A binder for this site has to satisfy charged and hydrophobic side chains at once, because the helices that form it set lysine, arginine and acidic residues beside nonpolar patches. The target was a predicted lactate-responsive LysR-family regulator from Gammaproteobacteria, possibly a single domain of it, and the binder was a nanobody. All structures and binding outcomes here were computed, and none was measured.

Target sequence: MGKADDMVLFVQVVDEGSFSRVAEKLSLTNSVVSKRIARLEESLNAQLLYRTTRKLSLTDAGRTLYNKAKIAKFAFQEAENAVTGYGEDMKGNIRITMPAVSANLILSESIAEFCKQHPEISVDLQITNRLLI

Starting nanobody: QVQLQESGGGLVQAGGSLRLSCAASGNTSNILLMGWYRQAPGKEREFVAGIDDDGDTYYADSVKGRFTISRDNAKNTVYLQMNSLKPEDTAVYYCAVLQRPSPFSFLLKPYWGQGTQVTVSS

Predicted starting complex, target first:
Amino acid sequence: MGKADDMVLFVQVVDEGSFSRVAEKLSLTNSVVSKRIARLEESLNAQLLYRTTRKLSLTDAGRTLYNKAKIAKFAFQEAENAVTGYGEDMKGNIRITMPAVSANLILSESIAEFCKQHPEISVDLQITNRLLI
Amino acid sequence: QVQLQESGGGLVQAGGSLRLSCAASGNTSNILLMGWYRQAPGKEREFVAGIDDDGDTYYADSVKGRFTISRDNAKNTVYLQMNSLKPEDTAVYYCAVLQRPSPFSFLLKPYWGQGTQVTVSS
């Protein structure tokens, strides 16, 4: 159900450095943004952000998730670019490498929907168990 | 791209009720929130009510207790029941969705309807 959306929102908050700036850009209230981040934290059983009023501060888990989400973001962009590359009939095999299974379940819905939209593309999903999130 | 079709606006006397509807079609995948915003003449657009993908609801303080948002997931439609309307509720009401444009996008974007006029006479 929208866990990938929560992670995307988290990445945007970290990139902007401010709950308020993201809420303004998306025409949301701060309470909506904060609630969705808290939902992500609950699903991961880990605090990702310190709740201060001055500056956004990442916990160690938050920095780890952010770095791994950025890797997934670049892999996803590459997958979409490959689809729009040479011709609409191109078949392809795209490898997506992700951190540990529990964190990666957040993105599984995104991969499934991509595969439905692009049945000619094979996605090779590799999940690493290195000391990551 | 998502398409939003609003209906239910109109003229009503103070104390009356209206029900707005917003149907989403086209790309309805990855919608995080559907909701209503309003803009009175000379004022900034403001949040009114929203419902997220878990079914949790949000209300601006100015409408809490008078307005109720609900969703029919089978029709991708949200409703705003507006009771005890006041002249200060007069505005153009916009339906909005917040969604990712594609399953791999790391960008949430708001998409807006055309708006429906609600006018509350004293």

Numbering runs sequentially along each chain and follows no antibody scheme. Every replacement was made in the binder, on the best design so far, called the parent sequence.

## Trial 1: D56E and Y58L

In CDR2, D56 formed a salt bridge with target K35, and Y58 lay against target V32 and K35. The D56E/Y58L variant was predicted to reduce affinity. It had no reliable pose, and the effects of the two replacements could not be separated.

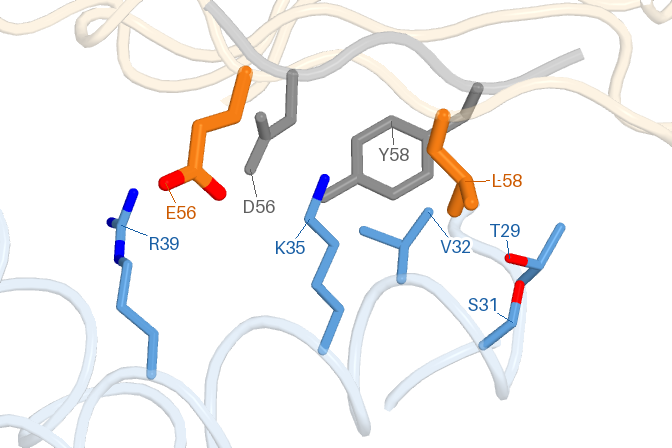
D56E and Y58L near target V32 and K35, with old side chains gray, new ones orange and target residues blue. Each close-up shows one of several predicted models, with close polar atoms joined by dashes; some don't hold up in repeat predictions, and the text doesn't count them.

## Trial 2: F104S and L108Q

In CDR3, F104 sat among target F76, A79, E80, I96, S110, I111 and F114. L108 touched target V8, L9 and L26, and its backbone hydrogen-bonded to Q12. With F104S and L108Q, the modelled interaction was undermined. The binder could not be placed with confidence, perhaps because polar groups now faced largely hydrophobic surfaces.

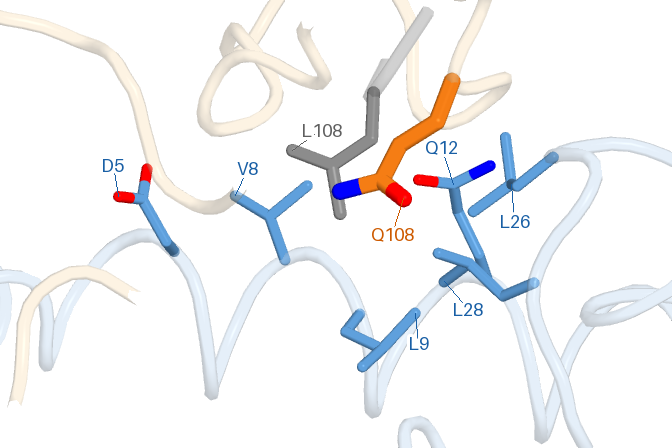
L108Q laid onto the parent's pose, near target V8, L9, Q12 and L26.

## Trial 3: R100G

R100 in CDR3 paired with target D5 and rested on V8. With R100G, the binder was predicted to underperform the parent sequence. No dependable pose emerged. Glycine removes the charge and adds flexibility, and either could have contributed.

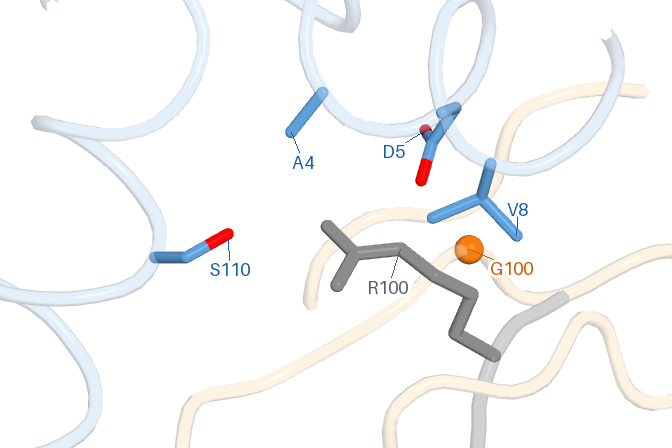
R100G laid onto the parent's pose, near target D5 and V8.

## Trial 4: D52T and F106I

D52 in CDR2 made a salt bridge with target R36, while F106 in CDR3 nestled among target M7, V8, A69, A72, K73 and F76. The D52T/F106I variant lowered the computed affinity. Its placement was uncertain, and the cause could have been the lost charge, the lost ring or both.

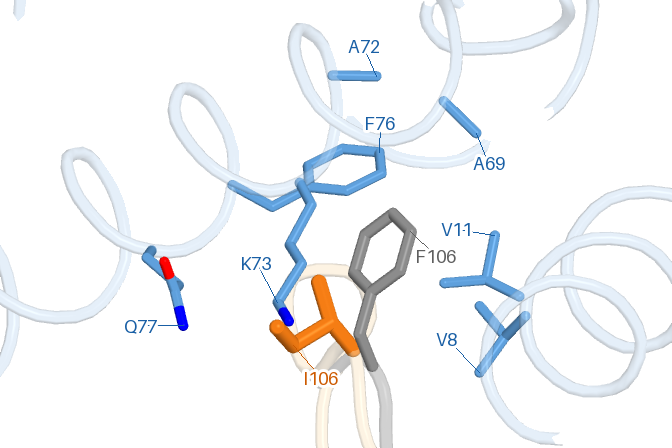
F106I among target V8, A69, A72, K73 and F76.

## Trial 5: Y58P

This trial changed only Y58, which covered target V32 and K35. Y58P weakened the predicted interaction and left no trustworthy pose. Proline lacks tyrosine's reach and hydroxyl, and may also have distorted the strand.

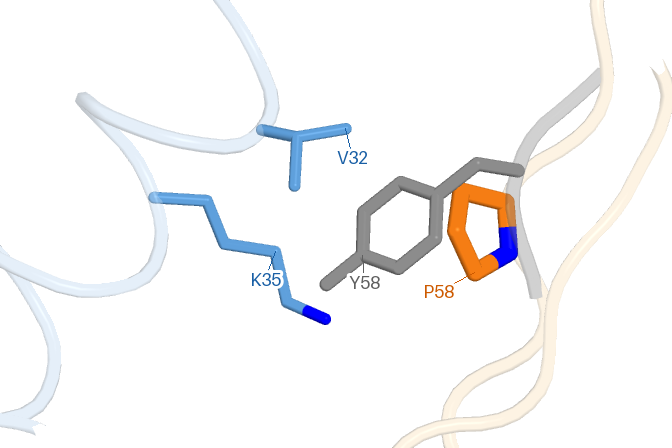
Y58P beside target V32 and K35.

## Trial 6: L32S

L32 in CDR1 pressed against target D5 and R36. With L32S, the binder was predicted to outperform the parent sequence. Serine hydrogen-bonded to both residues, although binder D52 and D53 lost their salt bridges to R36. A small hydroxyl-bearing residue probably suited this charged spot better than a hydrocarbon. L32S was carried forward.

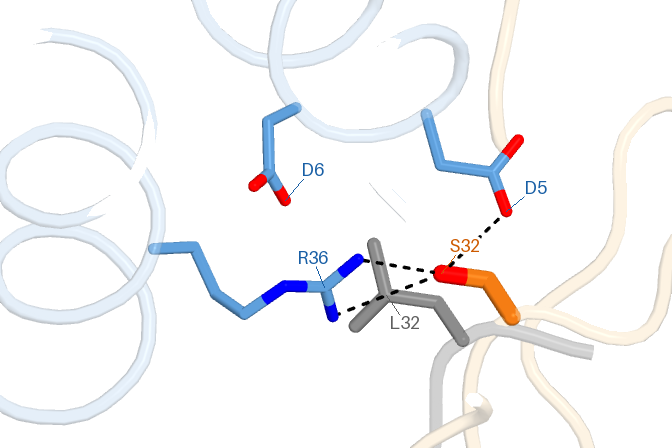
L32S near target D5 and R36.

## Trial 7: S32N

The new S32 held hydrogen bonds to target D5 and R36. S32N was an affinity-reducing change in the prediction, and gave no reliable pose. Asparagine is also polar, so size or hydrogen-bond geometry probably mattered too.

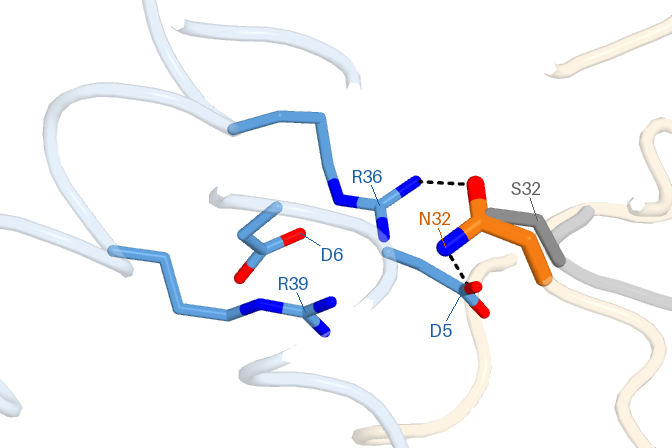
S32N near target D5 and R36.

## Trial 8: D56E

In this parent sequence, D56 had no persistent contact with the target. D56E left the modelled interaction essentially undisturbed. Glutamate reached target K35, while binder F106 lost contact with target V11. An exposed salt bridge may gain little over solvation. The result pointed toward Y58L as the trouble in trial 1, though the parent differed. D56 was retained.

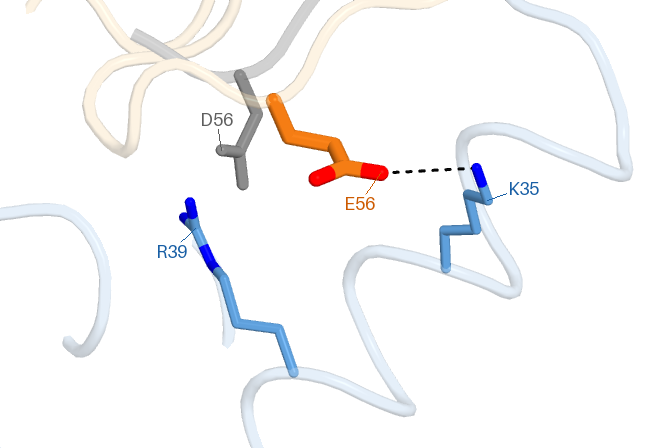
D56E near target K35 and R39.

## Trial 9: L108V

L108 now touched target D5, L9 and L26, and its backbone still bonded to Q12. With L108V, the binder was predicted to fall far below the parent sequence. No convincing pose was found. Valine is hydrophobic but shorter and branched nearer the backbone, suggesting that leucine's shape mattered.

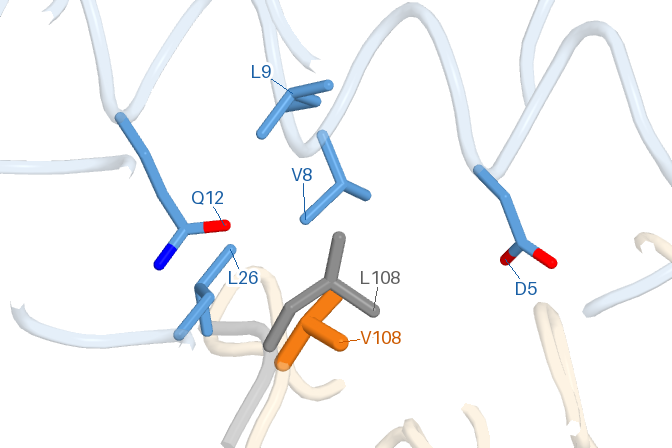
L108V near target D5, L9, Q12 and L26.

## Trial 10: Y58T

Y58 still lay across target V32 and K35. Y58T was predicted to be roughly affinity-neutral. Threonine kept the V32 contact and hydrogen-bonded to K35, and binder D53 regained its salt bridge to target R36. These bonds may have offset the loss of the ring. Y58 stayed.

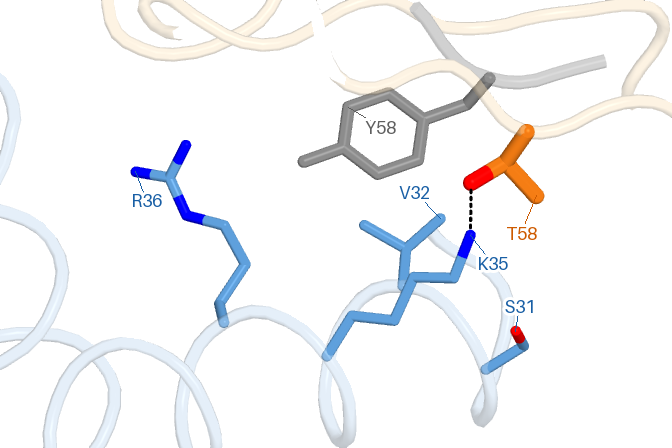
Y58T beside target V32 and K35.

## Trial 11: F104L

F104 occupied the pocket lined by target F76, A79, E80, I96, S110, I111 and F114. F104L reinforced the computed interaction. Leucine touched only F76, E80 and F114, and binder P103 no longer rested against target S110. The contacts did not explain the gain, though a smaller hydrophobic residue may have fitted with less strain. F104L was carried forward.

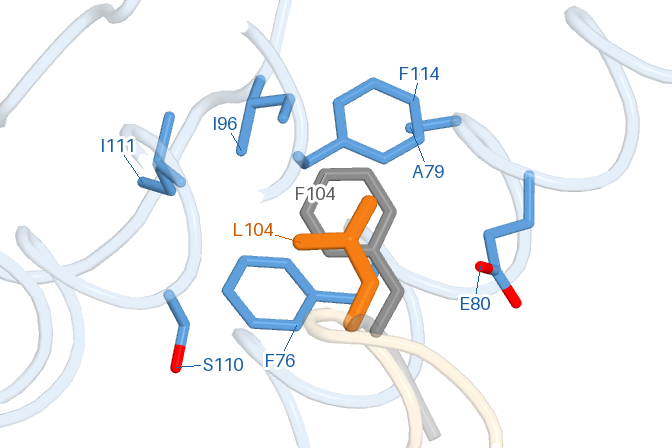
F104L near target F76, E80, I111 and F114.

## Trial 12: S29Y and L98W

S29 in CDR1 only grazed target E113 and Q117, and L98 in CDR3 touched target L26. With S29Y and L98W, the binder was predicted to surpass the parent sequence. Y29 lay against target E113 and hydrogen-bonded to the E109 backbone, while W98 covered target L28 and bonded to the L26 backbone.

Binder L33 and P103 gained contacts with target L28 and S110, respectively, while binder F47 and F106 lost those with V32 and V11. Both new rings plausibly helped by combining surface coverage with a hydrogen-bond donor, but neither was tested alone. Both were carried forward.

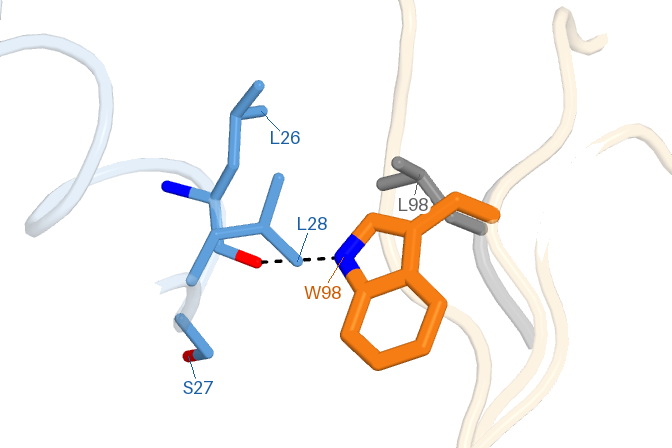
L98W beside target L26, S27 and L28.

## Trial 13: F106Y

F106 was surrounded by target M7, V8, A69, A72, K73, F76 and L107. F106Y reduced the predicted affinity. Tyrosine kept most of these neighbours, exchanged L107 for V11 and hydrogen-bonded to the A69 backbone, while binder L104 picked up target S110 and I111. The added contacts did not account for the decline. Burying a hydroxyl may have cost more than its bond repaid.

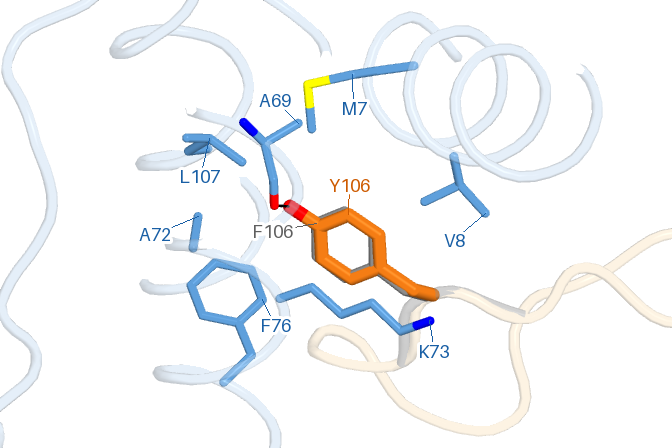
F106Y among target M7, V8, A69, F76 and L107.

## Trial 14: Y29A and Y58H

Y29 engaged target E113 and the E109 backbone, and Y58 touched target V32 and K35. Y29A with Y58H undermined the modelled interaction. Alanine kept E113 but lost the hydrogen bond, whereas histidine retained both neighbours. Binder D52 switched from target R39 to R36, L33 lost target L28, and F106 regained target V11. The missing bond to E109 was a plausible cause, but Y58H could not be excluded.

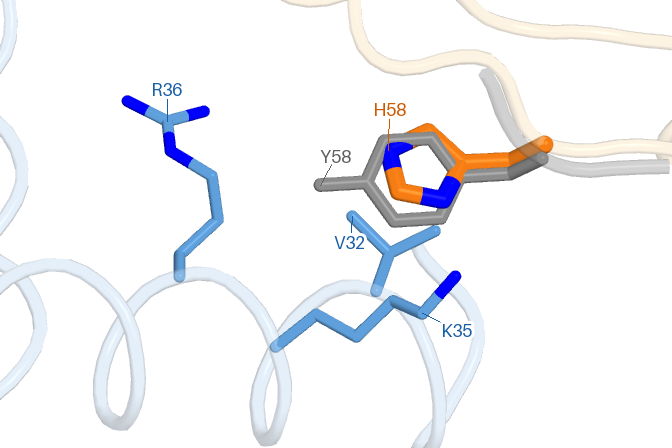
Y58H near target V32, K35 and R36.

## Trial 15: Y58V

The parent's Y58 again rested on target V32 and K35. With Y58V, the binder was predicted to underperform the parent sequence by a wide margin. Valine touched the same residues, but binder F106 lost target L107, and the L108 backbone lost its bond to target Q12. Similarly shaped threonine had been tolerated in an earlier parent, so a hydroxyl near K35 may have mattered.

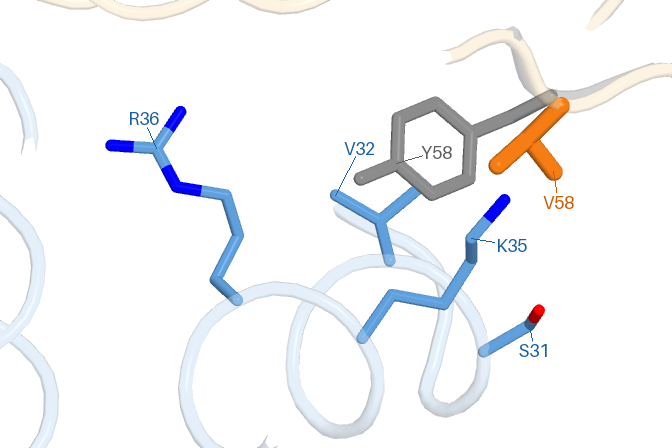
Y58V beside target V32 and K35.

## Trial 16: D52P

D52 now formed a salt bridge with target R39. D52P sharply reduced the computed affinity, and the pose became indeterminate. Proline removed a negative charge facing the target's arginines and may also have deformed CDR2.

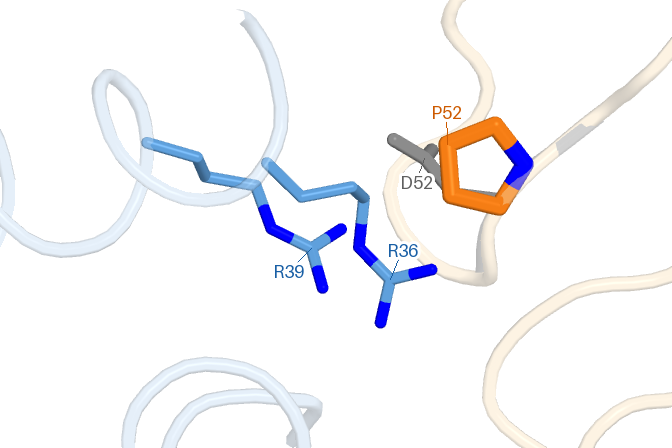
D52P laid onto the parent's pose, near target R36 and R39.

## What the target wants from a binder

The best design came from trial 12 and carried S29Y, L32S, L98W and F104L. It was predicted to bind far better than the starting nanobody, with moderate confidence in its interface.

Final nanobody: QVQLQESGGGLVQAGGSLRLSCAASGNTYNISLMGWYRQAPGKEREFVAGIDDDGDTYYADSVKGRFTISRDNAKNTVYLQMNSLKPEDTAVYYCAVWQRPSPLSFLLKPYWGQGTQVTVSS

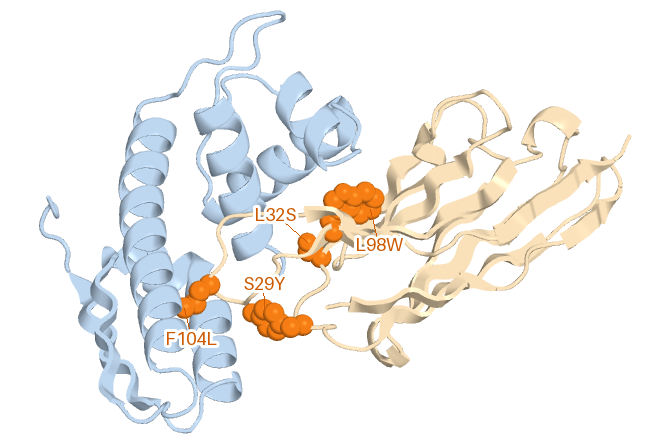
The final complex, with the target pale blue, the binder pale orange and side chains that differ from the start as orange spheres.

The predictions favored closely fitted hydrophobic residues in CDR3: leucine at 104 against target F76 and F114, phenylalanine at 106 between target V8 and F76, and leucine at 108, with its backbone bonded to target Q12. They also favored binder Y29 and W98 as a pair, each bonding to the target backbone.

At the charged surfaces, they favored serine at 32 between target D5 and R36, arginine at 100 facing target D5, and aspartate at 52 near target R39. Binder position 58 did best with tyrosine or threonine, both hydroxyl-bearing, while 56 accepted either acidic residue.

The models argued against proline at 52 or 58, valine at 58 or 108, glycine at 100, asparagine at 32 and tyrosine at 106. Extra contacts alone were a poor guide to predicted binding.